# Mutating a nanobody against a bacterial Rieske domain-containing protein

The target is a bacterial Rieske domain-containing protein: MERDVRVGVGAVPDGGALVVPVDAELTLAVFRLGERFYAVDNACPHKGGPLAEGAVEGTVVTCPWHGFTVDLGTGRCPRNPWLRVRTFAVAREDDTLRIVIPTGP

The starting nanobody, numbered sequentially along its chain: QVQLVESGGGLVQPGGSLRLSCAASGSTSKLNLMGWYRQAPGEQRESVASMTSVGVTSYADSVKGRFTISRDNAKNTVALQMNSLKPEDTAVYYCHAAEMRRHRLTNYWGQGTQVTVSS

Modelled complex:
């Protein structure tokens, strides 16, 4: 019921994100903020804009299309709390990030 | 347009191995994602393994440790080495590729190749 995604730590730009297509339906945005990593659905919940291209302040990313904000840690949208983005736990194993994606019920 | 051609399916005994291969043609740029799906009768198609053009891999838990995905970006080919095959691996296996343009994935599918694991 899960998928195991492996990403090299060095592939994620510090202060930015790596776009990681996983399958036909899901593309991740994998962010690095110092020693912390976050993985979220790259599609902004507003209109599908690319969160990976957004500016980050603290743990909040701003989508470049319409300025929609998403908290990377919780997936919640501070200005629209009924919307959220899927988030995925990221574990670091040496130089590799491990991201587990639930695929079913 | 991208066309995908699979090969390597067949009948094999439990515990055996097969290697699937898929070549993409018609594309002039690297495909951002290549991988494999499978579908058994009466079930939904499921992702088995994928690899991005920069080497990020993904595996379904049911195949992790038994299957290995590899790509040759210069040739636009992807392969799936399937070891320790089980009857539960019996399915039609489809090559999948995706190209990202303007922040959207365009998905391409092969015709499928049958893998049967039986005594």
């Amino acid at each position: 019921m899960e998928r195991d995604v492996r990403v090299g730590v060095g592939a994620v730009p510090d202060g930015g994100a790596l776009v990681v297509p996983v399958d036909a339906e899901l593309t991740l945005a994998v962010f690095r903020l110092g020693e912390r990593f976050y993985a979220v659905d790259n599609a902004c919940p507003h209109k599908g804009g690319p969160l990976a291209e957004g500016a980050v302040e603290g743990t909040v990313v701003t989508c470049p299309w319409h300025g929609f904000t998403v908290d990377l840690g919780t997936g919640r949208c501070p200005r629209n709390p009924w919307l959220r983005v899927r988030t995925f736990a990221v574990a670091r194993e040496d130089d590799t990030l491990r991201i587990v994606i639930p695929t079913g019920p | 347009q991208v066309q995908l051609v699979e090969s390597g399916g067949g009948l094999v005994q439990p515990g055996g191995s097969l290697r699937l291969s898929c070549a993409a043609s018609g594309s002039t740029s690297k495909l951002n994602l290549m991988g494999w799906y499978r579908q058994a009768p009466g079930e939904q198609r499921e992702s088995v393994a994928s690899m991005t053009s920069v080497g990020v891999t993904s595996y379904a838990d049911s195949v992790k440790g038994r299957f290995t995905i590899s790509r040759d970006n210069a040739k636009n080919t992807v392969a799936l080495q399937m070891n320790s095959l089980k009857p539960e691996d019996t399915a039609v296996y489809y090559c999948h590729a995706a190209e990202m343009r303007r922040h959207r994935l365009t998905n391409y599918w092969g015709q499928g190749t049958q893998v049967t694991v039986s005594s």

All structures and outcomes here are computed predictions, and none has been tested experimentally.

## T52V

T52V is predicted to impair binding severely. The binder's Thr52, in CDR2, only grazes target Pro21, yet with valine there is no reliable binding pose. The two side chains are similar in size, so the hydroxyl may matter, but the contacts don't show how.

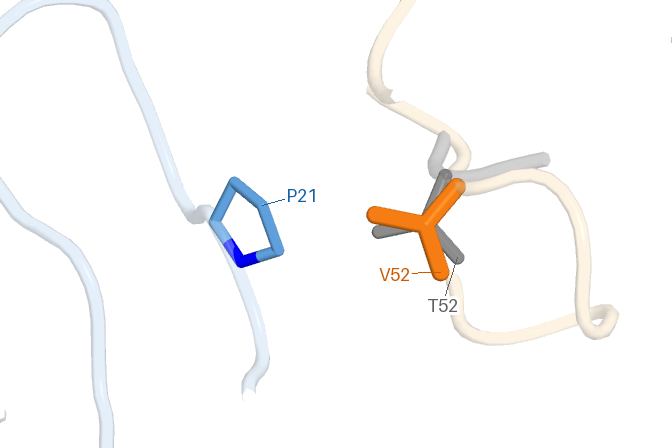
T52V beside target Pro21, with the old side chain in gray, the new one in orange and the target in blue. Throughout, dashed lines are the polar contacts of just the one model drawn; the discussion ignores those that don't recur across predictions.

## N107L

Predicted binding drops sharply with N107L. Asn107 in CDR3 rests against target Ala24 and hydrogen bonds to its backbone. Leucine cannot make that bond, which may be why the mutant has no convincing placement.

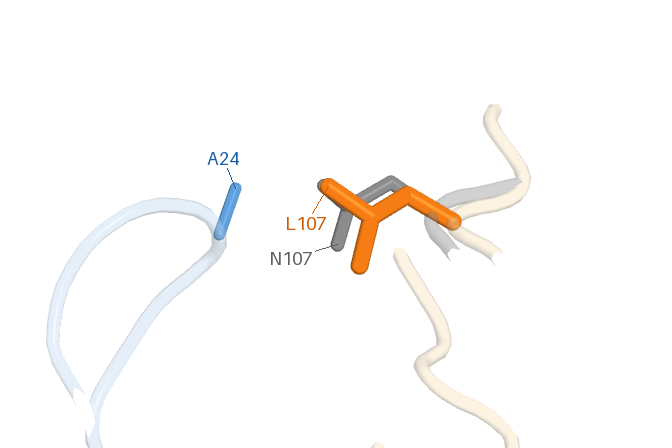
N107L laid onto the earlier design's pose, beside target Ala24.

## T52N and Y59L

Together, T52N and Y59L are predicted to impair binding. In CDR2, Asn52 brushes target Val20 as well as Pro21, and Leu59 keeps the backbone hydrogen bond to target Asp4. Nearby, binder Val56 loses its packing against target Val7. That could explain the decline, though neither mutation can be singled out.

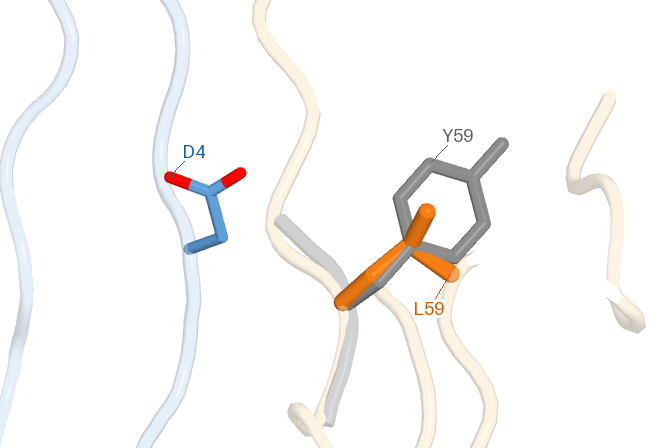
Y59L beside target Asp4.

## N32D and Y59Q

The N32D and Y59Q mutant is predicted to improve binding and becomes the current lead. In CDR1, Asp32 gives up asparagine's faint contact with target Pro21. Gln59 keeps the bond to target Asp4, which runs between backbones and so needs no tyrosine ring.

The contacts don't explain the gain: binder Ser58 even loses its hydrogen bond to target Arg3, and binder Lys64 its packing against Asp4.

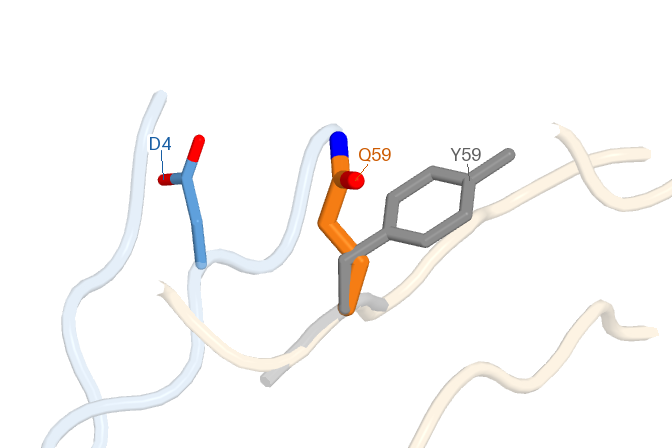
Y59Q beside target Asp4.

## L33R and S50D

Adding L33R and S50D to the current lead greatly impairs predicted binding. Leu33 in CDR1 lies against target Pro21 and Asp23, while Ser50 in CDR2 hydrogen bonds to the backbone of target Val22. The mutant has no dependable pose, perhaps because two new charges are hard to accommodate so close to the target.

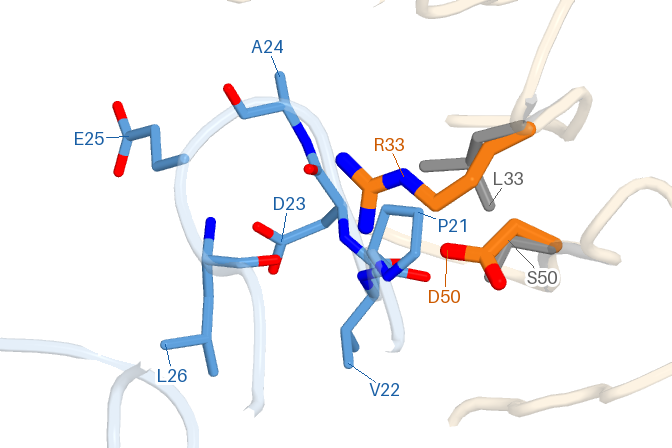
L33R and S50D on the earlier design's pose, with target Pro21 through Leu26.

## D32L and S58Q

A large loss of binding is predicted for D32L with S58Q. In the current lead, Asp32 has no lasting target contact, and Ser58 in CDR2 just reaches target Arg3, Asp4, Val5 and Val22. The mutant cannot be placed reliably, and those light contacts don't reveal why.

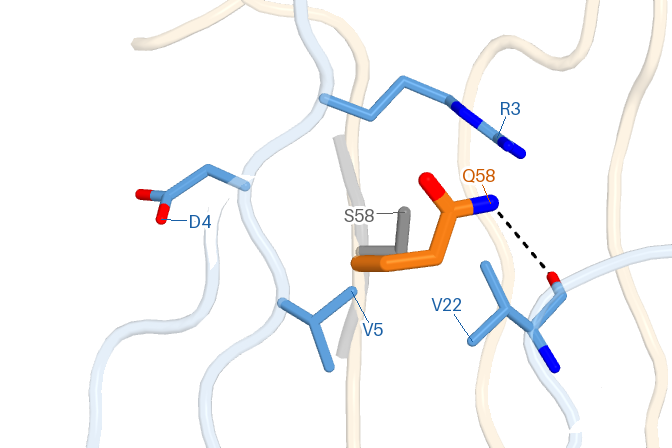
S58Q among target Arg3, Asp4, Val5 and Val22.

## D32S and V56P

D32S plus V56P is predicted to impair binding heavily. Binder Asp32 has no steady contact to lose, but Val56 in CDR2 nestles against target Val7 and Val20. Proline restricts the backbone and could disturb both that packing and the neighboring bond between binder Thr57 and target Arg6. Without a trustworthy pose or a single mutant, this remains an inference.

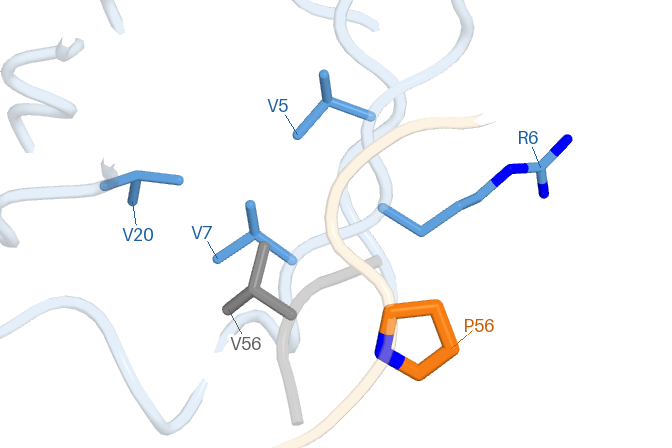
V56P on the earlier design's pose, with target Val5, Arg6, Val7 and Val20.

## T52D and S58E

With T52D and S58E, predicted binding is much weaker. Two small CDR2 residues, lightly touching target Pro21 and the patch around target Val5 respectively, become acidic, and no clear pose emerges. Target Arg3 might look like a partner for glutamate, but the adjacent Asp4 and nonpolar valines may make a charge unwelcome.

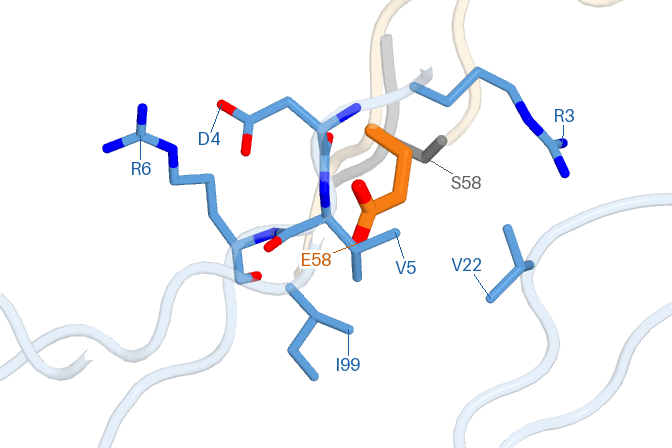
S58E on the earlier design's pose, with target Arg3 through Arg6, Val22 and Ile99.

## L33F

L33F alone is predicted to impair binding badly. Binder Leu33 fits against target Pro21 and Asp23, whereas phenylalanine leaves the pose uncertain. Since both are hydrophobic, the likely problem is the size and shape of the ring.

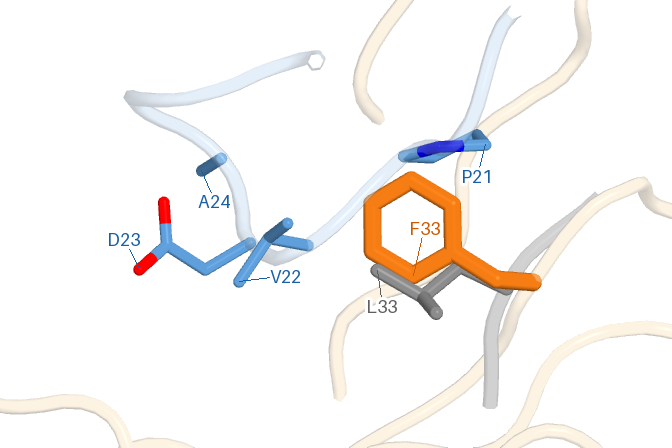
L33F beside target Pro21, Val22, Asp23 and Ala24.

## T57Y and S58V

T57Y with S58V leaves predicted binding about the same, so the current lead stays. In CDR2, Tyr57 keeps the backbone bond to target Arg6 and adds packing against it. Val58 packs against target Arg3, Val5 and Val22, which serine only skims, and binder Ala60 picks up target Met1.

Meanwhile, binder Leu105 and Trp109 lose their packing against target Pro21 and Ala24, respectively. The gains and losses may simply cancel.

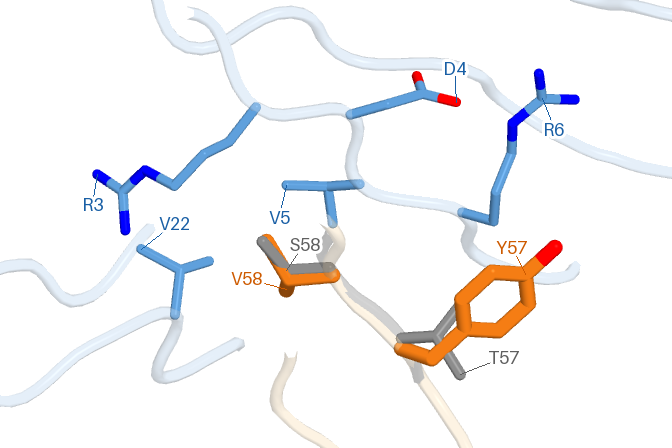
T57Y and S58V with target Arg3 through Arg6 and Val22.

## L105H

L105H is predicted to impair binding. Leu105 in CDR3 leans on target Pro21, while the more polar histidine merely grazes target Thr27. Binder His103 also changes partners, gaining target Trp65 but losing its packing against Pro50 and its hydrogen bond to Glu53. The cost seems to spread along the loop.

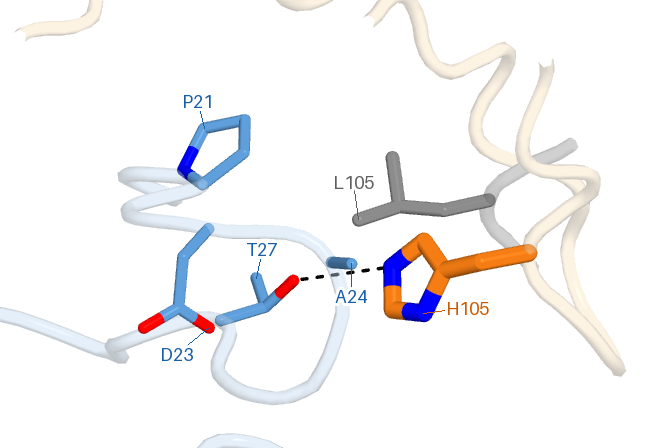
L105H with target Pro21, Asp23, Ala24 and Thr27.

## V56E

Predicted binding falls steeply with V56E. The binder's valine sits against target Val7 and Val20, and the mutant finds no reliable pose. Glutamate would probably have to shed water to occupy this nonpolar patch, with little in return.

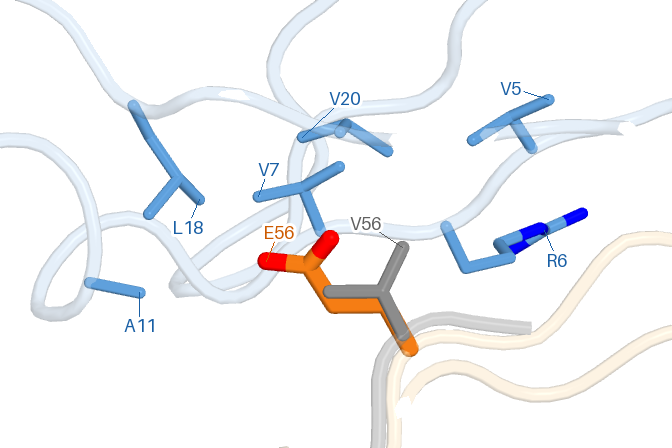
V56E on the earlier design's pose, with target residues including Val7, Leu18 and Val20.

## S50L and N107D

Combining S50L and N107D is predicted to impair binding severely. Binder Ser50 and Asn107 hydrogen bond to the target backbone at Val22 and Ala24, respectively. Leucine adds bulk and lacks a hydroxyl, while aspartate replaces a hydrogen bond donor with a charge. Either could account for the lack of a settled pose.

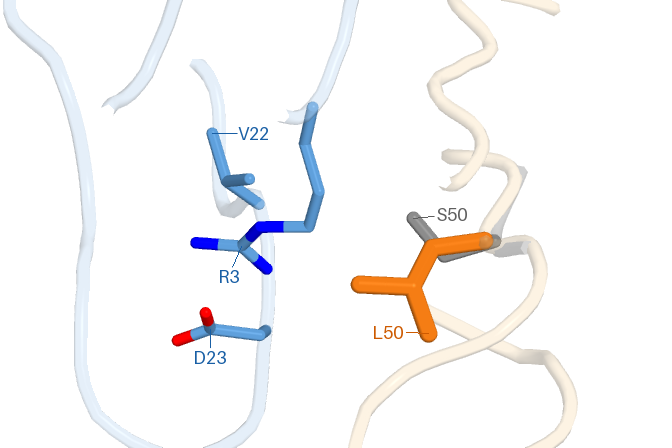
S50L on the earlier design's pose, with target Arg3, Val22 and Asp23.

## N107L on the current lead

N107L, now alongside Asp32 and Gln59, again strongly impairs predicted binding. This time there is a pose to inspect: Leu107 still packs against target Ala24, but the hydrogen bond is gone. Binder His96 and Trp109 also lose their packing against Ala24, as does Leu105 against target Pro21. The asparagine may therefore hold this target loop in place for its neighbors.

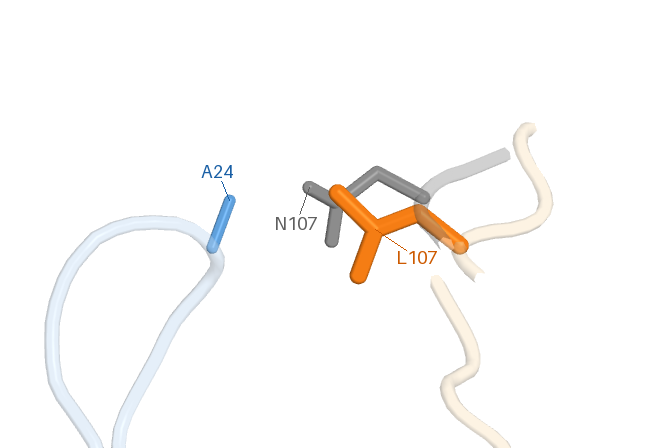
N107L beside target Ala24.

## S58N and H96V

The S58N and H96V mutant is predicted to bind far less well. Binder Ser58 makes only glancing contacts, whereas His96 in CDR3 presses against target Ala24. Valine might be too short to do the same, but the pose is unresolved and the two effects can't be separated.

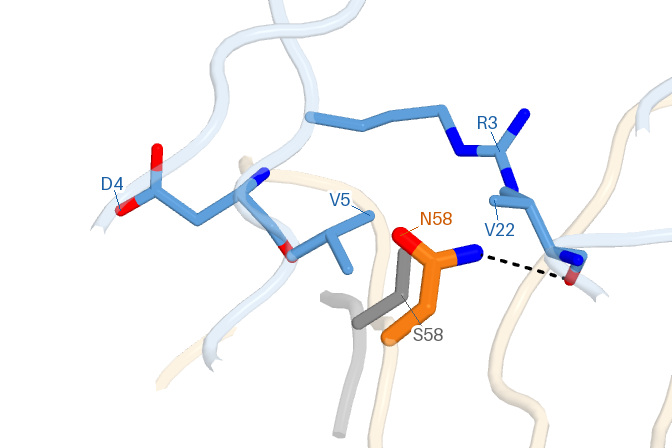
S58N among target Arg3, Asp4, Val5 and Val22.

## L33K and S58R

L33K and S58R together are predicted to impair binding greatly. The mutant has no credible pose, even though target Asp23 and Asp4 lie near the two binder positions. Lysine may fail to reproduce leucine's fit against target Pro21, and arginine may be repelled by target Arg3.

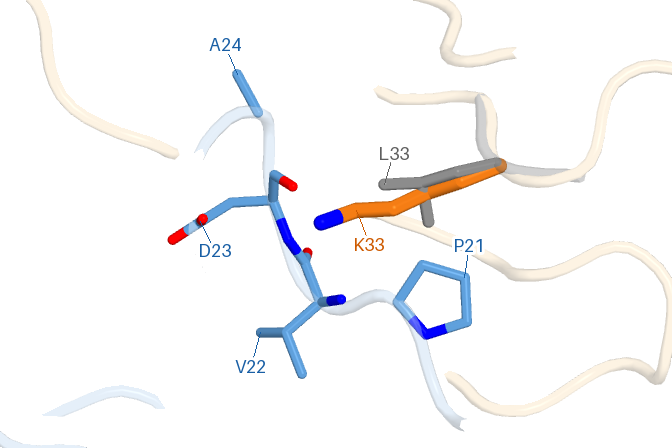
L33K on the earlier design's pose, with target Pro21 through Ala24.

## M100I and R102N

M100I with R102N is predicted to improve binding, and both CDR3 mutations join the current lead. Ile100 packs against target Pro21, where methionine only brushes Val19, Pro21 and Thr27. Binder position 102 has no steady contact before or after.

Binder Leu105 moves from target Pro21 to Ala24, His103 gains packing against target Trp65, and Ser58 regains its hydrogen bond to target Arg3. A closer CDR3 fit is a plausible cause, though neither mutation is tested alone.

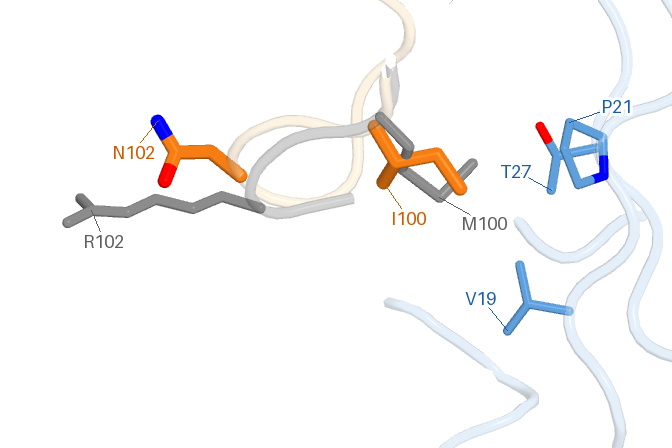
M100I and R102N with target Val19, Pro21 and Thr27.

## S58I

S58I is predicted to improve binding greatly and is kept. The binder trades serine's hydrogen bond to target Arg3 for packing against Arg3, Val5 and Val22. Binder Leu105 also gains target Glu25, while Ser50 loses its bond to the Val22 backbone.

Isoleucine probably covers the two valines and the nonpolar stem of the arginine well enough to outweigh both lost bonds. Valine reaches the same residues without a net gain, but it is smaller and comes paired with T57Y in an earlier lead.

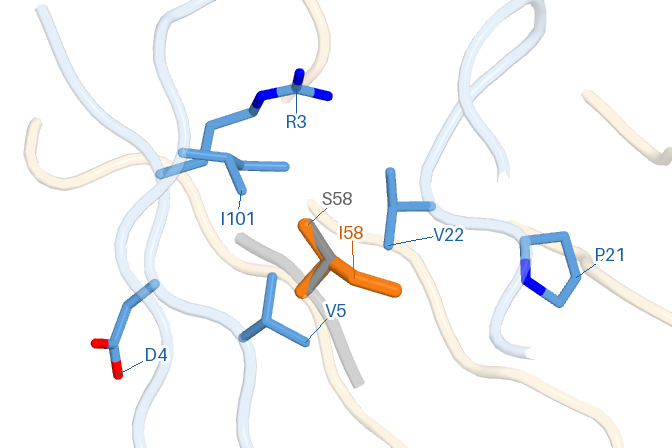
S58I with target Arg3, Asp4, Val5, Pro21, Val22 and Ile101.

## The resulting design and what the target wants

The best design carries N32D, S58I, Y59Q, M100I and R102N. It has a confidently modelled interface and is predicted to bind far better than the starting nanobody.

Its sequence: QVQLVESGGGLVQPGGSLRLSCAASGSTSKLDLMGWYRQAPGEQRESVASMTSVGVTIQADSVKGRFTISRDNAKNTVALQMNSLKPEDTAVYYCHAAEIRNHRLTNYWGQGTQVTVSS

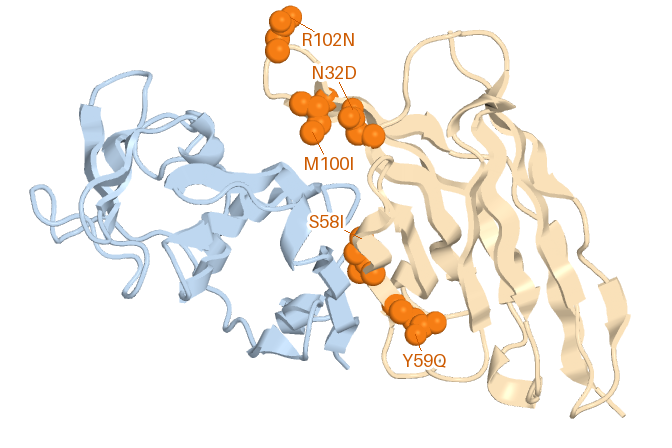
The whole final complex, with the target in pale blue, the binder in pale orange and the side chains that differ from the start as orange spheres.

The predictions favor a binder that pairs its backbone with the target's N-terminal strand, through binder positions 57, 59 and 61 and target Arg6, Asp4 and Glu2. The bonds at 57 and 59 survive side-chain changes. Beside them, branched hydrophobic residues are favored: Val56 against target Val7 and Val20, and Ile58 against target Arg3, Val5 and Val22.

Along target Pro21 through Glu25, the favored binder has aliphatic side chains at Leu33, Ile100 and Leu105, and keeps Thr52. Target Ala24 is held by hydrogen bonds to its backbone from binder Asn107 and framework Tyr37, with His96 and Trp109 packed around it. Binder His103 reaches a further patch at target Pro50, Glu53 and Trp65.

In the binder, the predictions argue against an acid at 56, a phenyl ring at 33, valine at 52, histidine at 105 and losing the amide at 107. Charges at 33, 50, 52 and 58 also look risky, even near an opposite target charge, although that evidence comes only from double mutants.